The target is an HTH hxlR-type domain-containing protein from Bacteria, and the chain used here may be one domain of it. Proteins of this family are typically DNA-binding transcription regulators.

Target sequence: MSRPRAKLTNTFPGCPVESALSFIDGKWKGVILYHLMSEGVLRFNELRRRLPSVTPRMLTRQLRELEEAALLSRTVFPVVPPRVDYALTARGESLKPVIMALKAWGDENVLCDGDSMTLKPLESRSRPELKGA

The site mixes two characters. Target helices supply F44, N45, R48, P56, R57, T60, R61 and R64, a surface rich in positive charge. Nearby strands and loops supply R74, V76, F77, P78, V79, V80, P82, V84 and Y86, which are mostly greasy.

The binder is a 77-residue minibinder built from helices and connecting loops.

Starting binder sequence: MDEELEKLLEEKIDEFGRSYGLEKEAAKQGNGKKFLVEILYHLIKNGEYYFNPEEDDEELDEKLFKALEKIYKKYKQ

A model of the two together, with the target as the first chain:
């Protein structure tokens, strides 16, 4: 019997958005999925290099949670030293429209300036009648 | 004390073998435990595996790793 997902506290009319977010929440899960969508198969250290701010313990936790959610699969090559590859499952691939929509919104709305992330100004329009104000 | 830690370590090694899909390969070995211990030890040393990545009990993780390391070193003699 498959392991049940931990219950969410949002009761009815429980938001499907909350439910979906619970599988990809936090700082790292969406970005991990994005890189796997973009590159197919990545080893642990290749993921680390794409996520320079993540600690190995945190990356391990994120990957385990994503594997437990059946969004990615792990392939272990049983040699010494071992090789471990990560790739999306079919269910993980089905999140591609969601992840790409997040990227599109970020591209449109977020300024990344060094370490800062702020919102871009909304498109301004010239005011036709204001002069010298 | 040591016996409880050893039992827990055995459980964690078995969990590792199941979750990483290594049970069939371990069964092909002359010593399947040695096989799992060697892979697990290298993954932990490389920072690619943690016994309890979600828990705040780093002391337990350290104890488990030290116990694993003793077993690993016996196999390497």
């Amino acid at each position: 019997m498959s392991r049940p997902r931990a219950k969410l506290t949002n009761t009815f009319p429980g938001c499907p958005v909350e439910s979906a977010l619970s599988f990809i929440d936090g700082k790292w899960k969406g970005v991990i999925l994005y890189h796997l969508m973009s590159e197919g198969v990545l080893r642990f250290n290749e993921l680390r290099r794409r996520l320079p701010s993540v600690t190995p313990r945190m990356l391990t936790r994120q990957l385990r949670e994503l594997e437990e959610a059946a969004l990615l699969s792990r392939t272990v090559f049983p040699v010494v030293p071992p090789r471990v590859d990560y790739a999306l499952t079919a269910r993980g691939e089905s999140l591609k429209p969601v992840i790409m929509a997040l990227k599109a919104w970020g591209d449109e709305n977020v300024l990344c300036d060094g370490d800062s992330m702020t919102l871009k100004p909304l498109e301004s329009r010239s005011r036709p009648e204001l002069k010298g104000a | 004390m040591d016996e409880e830690l050893e039992k827990l370590l055995e459980e964690k090694i078995d969990e590792f073998g199941r979750s990483y899909g290594l049970e069939k390969e371990a069964a092909k070995q002359g010593n399947g435990k040695k096989f799992l211990v060697e892979i697990l030890y290298h993954l932990i040393k490389n920072g690619e595996y943690y016994f309890n990545p979600e828990e705040d009990d780093e002391e337990l993780d350290e104890k488990l790793f030290k116990a694993l390391e003793k077993i690993y070193k016996k196999y390497k003699q």

Every structure and every verdict on binding below comes from computation; nothing was measured in a lab. Each mutant is compared with the parent, meaning the best design so far, and replaces it only if it is predicted to be better.

## Positions 50 and 54

What happens when two binder loop residues change, Y to H at position 50 and E to D at position 54?

Prediction: the pair is tolerated, with computed binding about level, so the parent stays. Y50 lies against the target's P56, R57 and T60, and its backbone hydrogen-bonds to R64. H50 keeps the packing but loses that bond. D54 gains a salt bridge with the target's R61, while its negative charge still sits near the target's E65. The gain and the loss may roughly cancel.

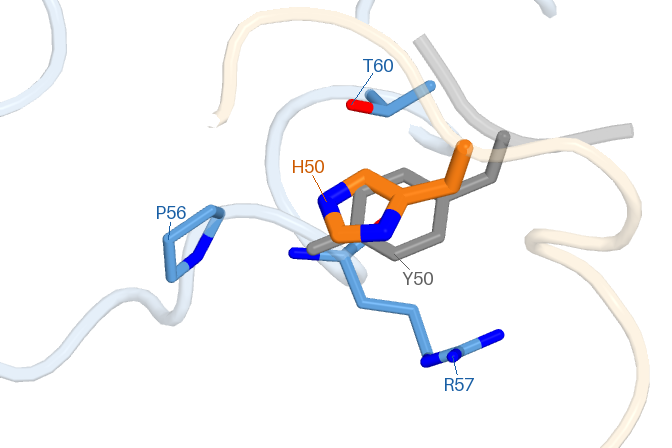
Y50H in close-up, with the old side chain gray, the new one orange and the target's P56, R57 and T60 blue. Only one of the repeated predictions is pictured each time, with dashes for its possible hydrogen bonds; a bond that most other predictions lack is treated as absent in the text.

## Positions 39 and 42

On binder helix 3, what do I to V at position 39 and H to F at position 42 do together?

Prediction: harmless, with no clear change in score; the parent is kept. I39 covers the target's P78 and P82, and the smaller V39 reaches only P82. F42 holds on to V80 and P82 and adds P81. One side chain shrinks as its neighbor grows greasier, which may explain the even result.

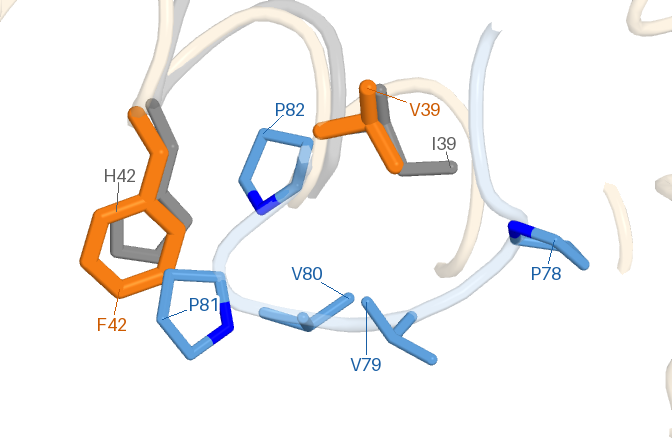
I39V and H42F beside the target's P78, V79, V80, P81 and P82.

## Positions 52 and 55

In the binder loop before helix 4, what follows from N to F at position 52 and E to D at position 55?

Prediction: advantageous. The mutant scores above the parent and becomes the new parent. F52 keeps the backbone hydrogen bond that N52 made to the target's R57, and its ring adds no listed contact. D55 gains a backbone bond to R57, where E55 only grazed it. The binder's E54 also no longer crowds the target's E65, so less like-charge repulsion may help. The two edits cannot be separated.

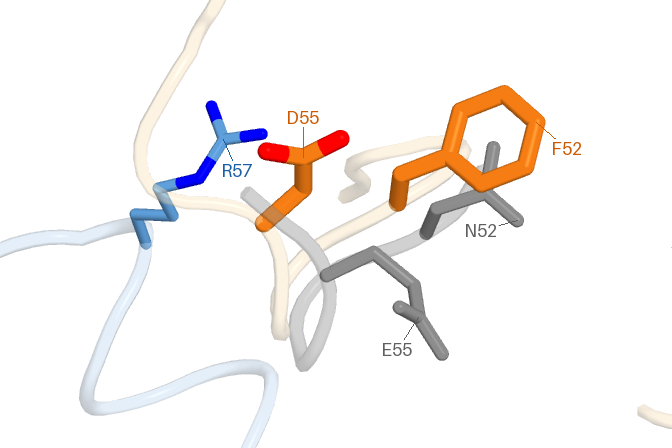
N52F and E55D near the target's R57.

## Positions 29, 39, 46 and 50

Four edits arrive at once: Q to R at position 29 in a loop, I to F at position 39 and N to D at position 46 on helix 3, and Y to H at position 50 in a loop. How does the new parent respond?

Prediction: the modelled interface improves, and this mutant becomes the parent. F39 spreads over the target's V76, V79, V80, P82 and V84, well beyond I39's two prolines. H50 now hydrogen-bonds to R57 but gives up P56 and the backbone bond to R64. R29 and D46 make only faint contacts. A larger aromatic on a greasy patch is a plausible source of the gain, though the group hides each edit's share.

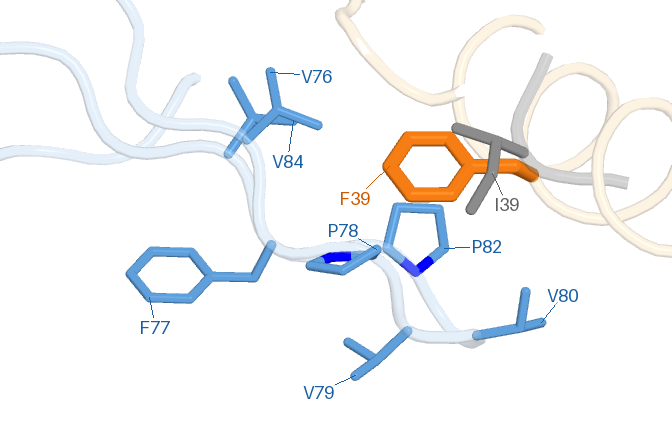
I39F among the target's V76, F77, P78, V79, V80, P82 and V84.

## Positions 38, 48, 58 and 61

What if the binder takes E to D at position 38 on helix 3, E to Y at position 48 in a loop, and E to V at position 58 and D to N at position 61 on helix 4?

Prediction: strongly damaging, so the parent stands. D38 still rests on the target's V80. Y48 keeps F44 and gains N45, but loses E48's hydrogen bonds to T60 and Y86. On helix 4, E58's packing on R57 and D61's salt bridge with R57 both vanish. Removing negative charge beside an arginine probably contributes to the drop.

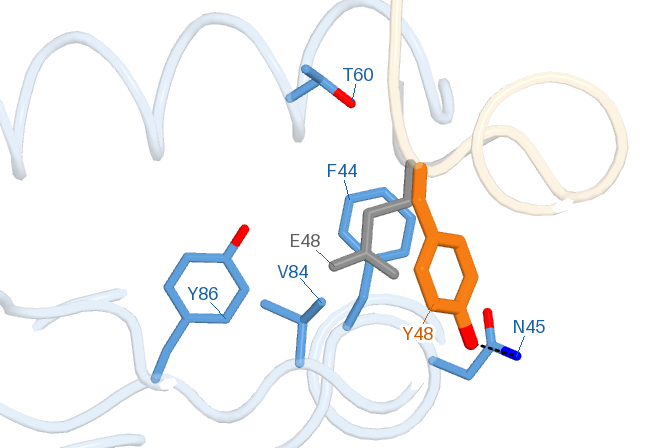
E48Y near the target's F44, N45, T60, V84 and Y86.

## Positions 35, 50, 52 and 55

How does the parent take F to K at position 35 on helix 3, along with loop edits H to R at position 50, F to V at position 52 and D to N at position 55?

Prediction: computed binding goes down sharply, and the parent is unchanged. F35 had covered the target's P78, V79 and V80, H50 had met R57 and T60, and positions 52 and 55 had each given R57 a backbone bond. The mutant has no dependable modelled arrangement, so its new contacts cannot be read. Two added positive charges, one where a greasy ring sat and one near arginines, are a likely handicap.

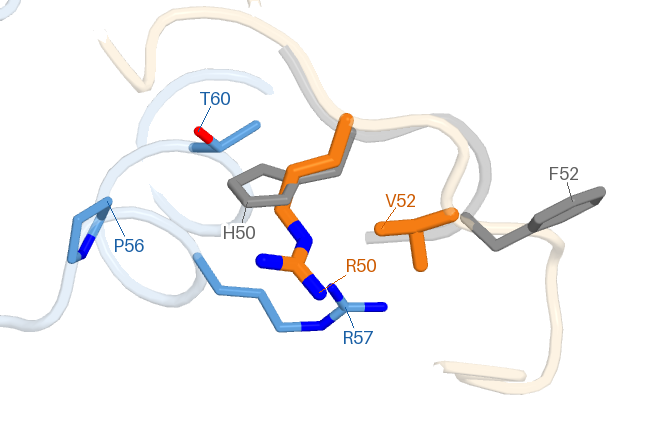
H50R and F52V, with the mutant laid onto the earlier design's pose, near the target's P56, R57 and T60.

## Positions 46, 55, 56 and 57

Can the acidic stretch be reshuffled, with D to E at position 46 at the end of helix 3, and D to M at position 55, D to E at position 56 and D to N at position 57 in the loop?

Prediction: tolerated. The score hardly moves, and the parent remains. E46 gains a hydrogen bond to the target's N45. M55 keeps the backbone bond to R57, which does not depend on an acidic side chain. E56 loses D56's salt bridge with R61, but the binder's unedited E58 forms one with R57. That exchange of charge pairs may keep the balance.

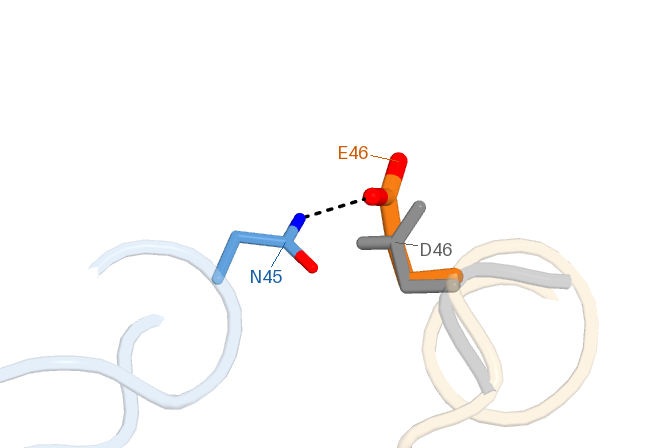
D46E beside the target's N45.

## Positions 38, 48, 53 and 57

What do E to G at position 38 on helix 3, and E to I at position 48, P to L at position 53 and D to H at position 57 in loops, do to the parent?

Prediction: harmful, so nothing is carried forward. G38 loses E38's packing on the target's V80. I48 keeps F44 and the backbone bond to T60, but not the hydrogen bond to Y86. L53 lies against T60 and R61 yet gives up the backbone bond to R61, and H57 loses a faint touch on R57. Lost polar contacts may outweigh the added greasy surface, with no single edit to blame.

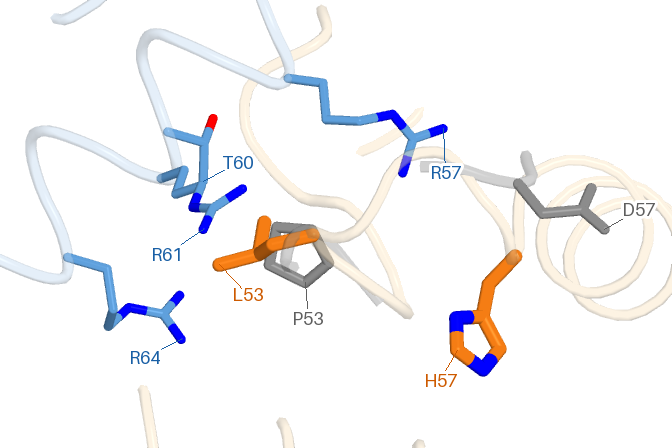
P53L and D57H near the target's R57, T60, R61 and R64.

## Positions 20, 22, 46 and 48

What if Y goes to R at position 20 on helix 1, L to A at position 22 on helix 2, D to T at position 46 on helix 3 and E to A at position 48 in a loop?

Prediction: the mutant scores far below the parent, which stays in place. Y20 had bonded to the target's R74 and packed on R74 and V76; L22 had covered V76 and P78; E48 had held F44, T60 and Y86. D46 had made only light touches. No reliable complex is modelled for the mutant, so the replacements' contacts are unknown. Putting R20 where the parent meets R74 risks repulsion, and A22 offers less greasy surface.

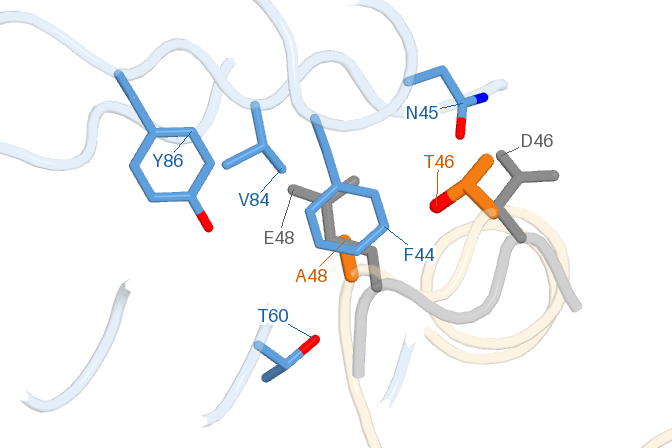
D46T and E48A near the target's F44, N45, T60, V84 and Y86.

## Positions 20, 47, 53 and 55

How does the parent fare with Y to L at position 20 on helix 1, and G to I at position 47, P to D at position 53 and D to G at position 55 in loops?

Prediction: the modelled interface deteriorates badly, and the parent is retained. L20 loses every steady contact that Y20 made. I47 gains packing on the target's F44, P82 and V84, and D53 gains a salt bridge with R64, though it also nears the negative E68. G55 drops the backbone bond to R57. Losing Y20's polar and aromatic contacts may cost more than the new ones return.

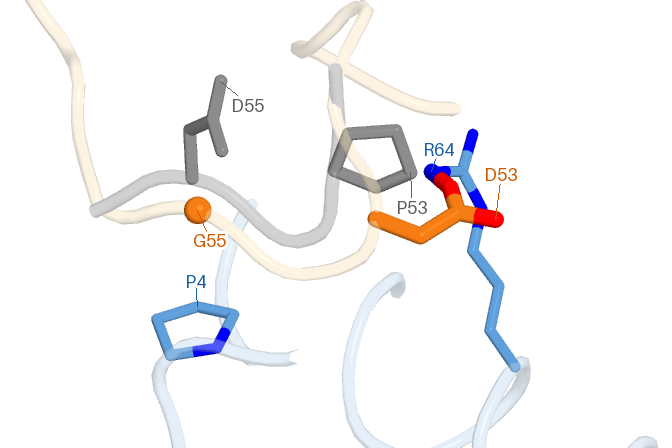
P53D and D55G, with the old binder laid onto the new pose, near the target's P4 and R64.

## Positions 29, 39, 52 and 55

What comes of R to M at position 29 in a loop, F to L at position 39 on helix 3, and F to R at position 52 and D to I at position 55 in the next loop?

Prediction: computed binding goes down, so the parent holds. R52 and I55 both keep their backbone bonds to the target's R57, and M29 loses only a faint touch on P78. L39 is the larger change: it covers P78 and P82 but leaves V76, V79, V80 and V84. Its smaller, non-aromatic side chain may be part of the reason.

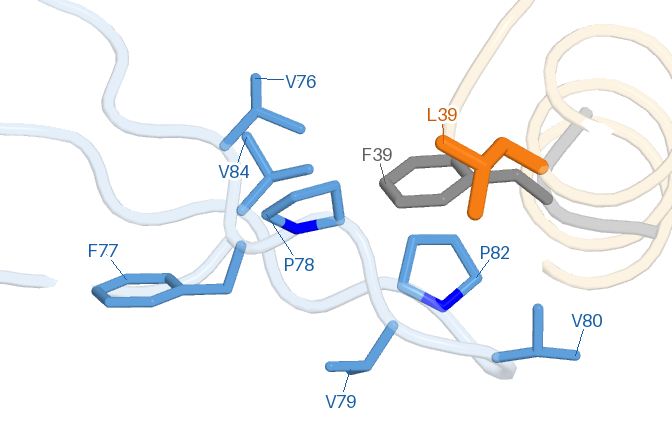
F39L among the target's V76, F77, P78, V79, V80, P82 and V84.

## Positions 27 and 30

Do two lysines matter, A to K at position 27 on helix 2 and G to K at position 30 in the loop after it?

Prediction: harmless, with a score about equal to the parent's, which is kept. Neither position steadily touches the target before or after the edit. The binder's F35 loses its packing on V79, but that has no clear effect on the score. Being away from the interface probably explains the small response.

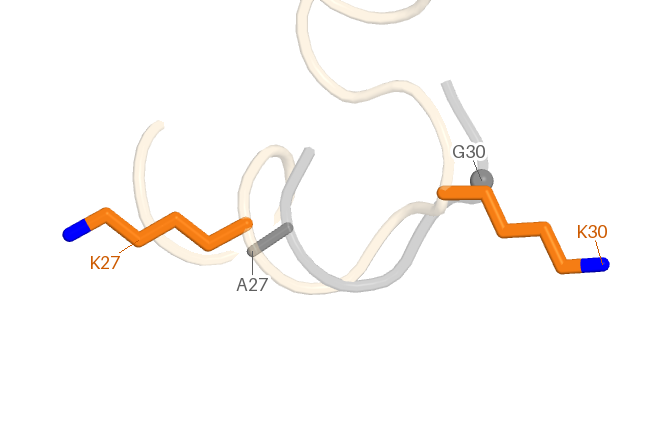
A27K and G30K, with no target residue close enough to be drawn.

## Positions 1, 42, 48 and 50

What happens with M to P at position 1, H to Y at position 42 on helix 3, and E to P at position 48 and H to Y at position 50 in loops?

Prediction: very damaging; the parent is not replaced. Position 1 touches nothing in either design. Y42 adds the target's V80 and P81, and Y50 adds P56 while its side chain bonds to R57's backbone. P48 keeps F44 and the backbone bond to T60 but loses Y86. Elsewhere, L22 leaves V76 and F39 leaves V84. The contacts do not fully explain so large a fall.

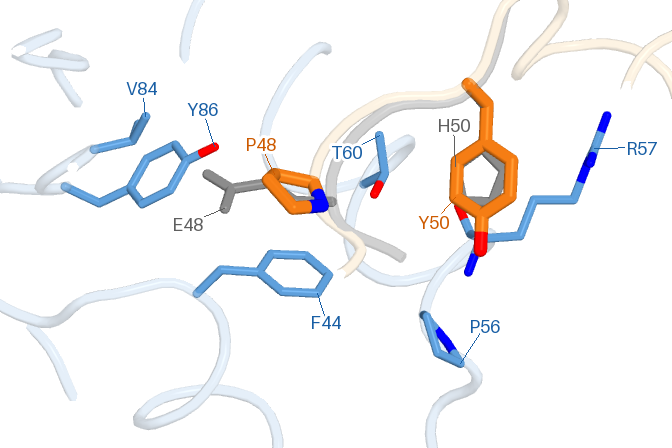
E48P and H50Y near the target's F44, P56, R57, T60, V84 and Y86.

## Positions 39 and 46

With fewer edits alongside, what does F to L at position 39 do when paired with D to E at position 46, both on helix 3?

Prediction: harmful. The mutant scores below the parent and is set aside. L39 keeps only the target's P82 of the five residues F39 covered, and the binder's F35 also leaves V79 and V80. E46 merely grazes R48. Since D46E was tolerated in an earlier group, suspicion falls on the smaller leucine, without proof.

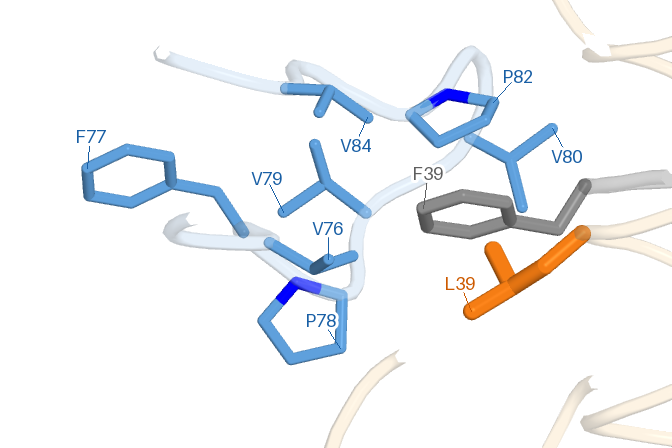
F39L, from the mutant that also carries D46E, among the target's V76, F77, P78, V79, V80, P82 and V84.

## Positions 25 and 39

What if E becomes D at position 25 on helix 2 while F becomes R at position 39 on helix 3?

Prediction: computed binding drops steeply, leaving the parent in place. D25 still rests on the target's P78, as E25 did. R39 bonds to P78's backbone and touches P82, but abandons V76, V79, V80 and V84. A charged side chain suits this greasy patch poorly, a likely reason for the fall.

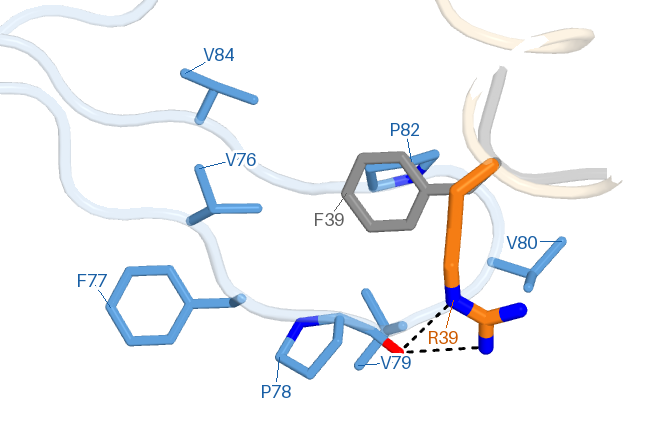
F39R among the target's V76, F77, P78, V79, V80, P82 and V84.

## Positions 22, 25, 43 and 53

Can larger or greasier side chains help, with L to F at position 22 and E to V at position 25 on helix 2, L to Y at position 43 on helix 3 and P to W at position 53 in a loop?

Prediction: strongly harmful, and the parent survives. F22 keeps the target's P78 but loses V76, while V25 still meets P78. Y43 gains a hydrogen bond to R74 and packing on V84. W53 lies on T60 and R64 but loses P53's backbone bond to R61. The bulkier groups may fit poorly, though the edits cannot be told apart.

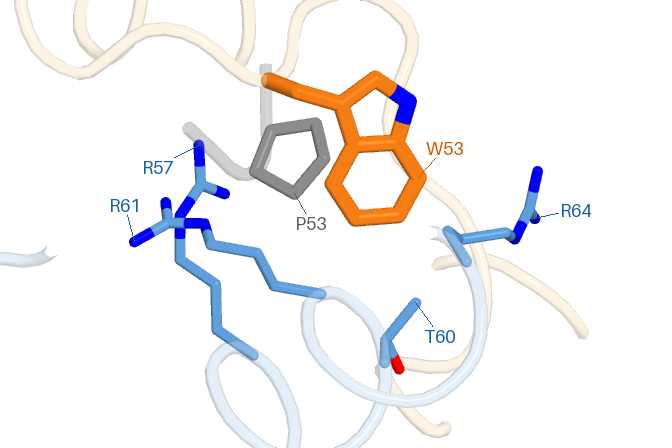
P53W near the target's R57, T60, R61 and R64.

## Positions 20 and 48

What do Y to W at position 20 on helix 1 and E to R at position 48 in a loop do as a pair?

Prediction: damaging, so the parent carries on. W20 still covers the target's R74 and V76 and adds V84, but loses Y20's hydrogen bond to R74. R48 keeps only F44, dropping the bonds to T60 and Y86. Adding positive charge to an arginine-rich site is a probable drawback.

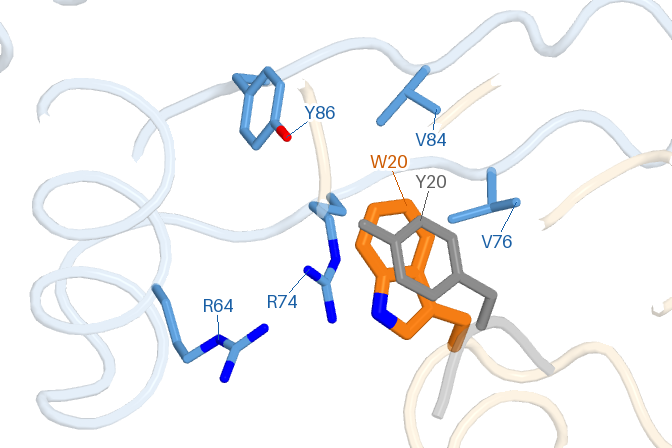
Y20W near the target's R64, R74, V76, V84 and Y86.

## Positions 22 and 49

Finally, what follows from L to N at position 22 on helix 2 and Y to W at position 49 in a loop?

Prediction: the modelled interface deteriorates severely, and the parent is unchanged. N22 loses the target's V76 and only grazes P78, while the binder's F39 lets go of V84. W49 keeps Y49's light touches on T60 and R64 and adds one on R74. A polar side chain in a greasy contact is the likelier weakness, but the pair is not separated.

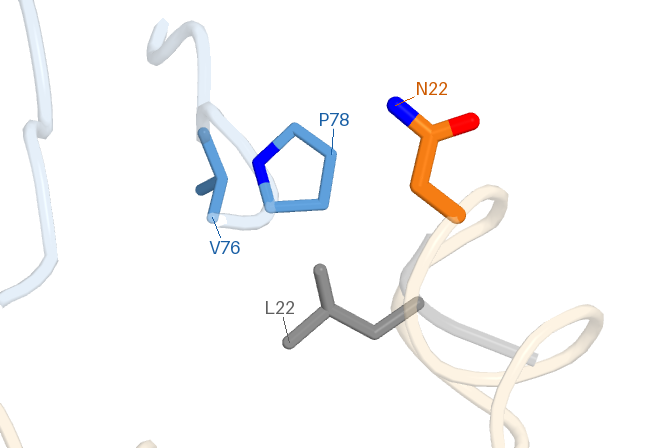
L22N beside the target's V76 and P78.

## The best design and what this target wants

The best design is the parent that has stood since the four-edit mutant with I39F. It is predicted to score plainly above the start and differs from it by Q29R, I39F, N46D, Y50H, N52F and E55D.

Final binder sequence: MDEELEKLLEEKIDEFGRSYGLEKEAAKRGNGKKFLVEFLYHLIKDGEYHFFPEDDDEELDEKLFKALEKIYKKYKQ

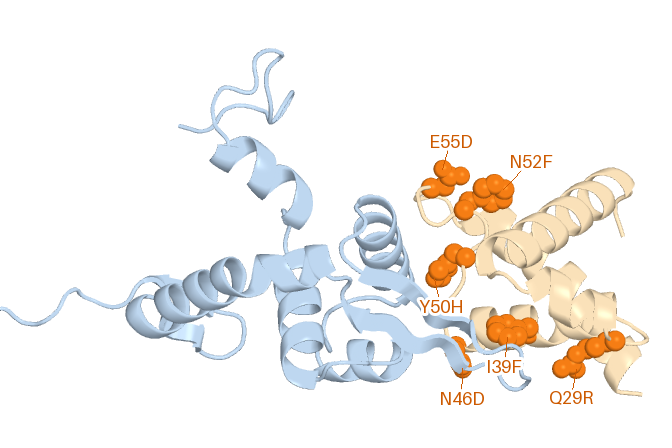
The whole final complex, with the target pale blue, the binder pale orange and the side chains that differ from the start shown as orange spheres.

For the target's greasy patch, from V76 to V84, the predictions favor a large aromatic at position 39, supported by F35 and L22. Leucine or arginine at 39 accompanies every loss there, as do alanine, phenylalanine and asparagine at 22. Y20, which both packs and hydrogen-bonds at R74, also looks worth keeping.

For the arginine-rich helices, they favor acidic side chains facing R57 and R61, as at D61 and D56, although D56E is tolerated when E58 pairs with R57. E48 seems valuable for reaching F44, T60 and Y86 together; all its replacements sit in weaker mutants. P53 looks similar, with its backbone bond to R61. At 52 and 55 the backbone bonds to R57 survive several side chains, so the exact residue may matter less.

What to avoid, on these predictions, is charge or lost bulk on the greasy patch, and added positive charge beside the arginines. Most edits came in groups, so these lessons are leanings, and new contacts alone do not promise a better score.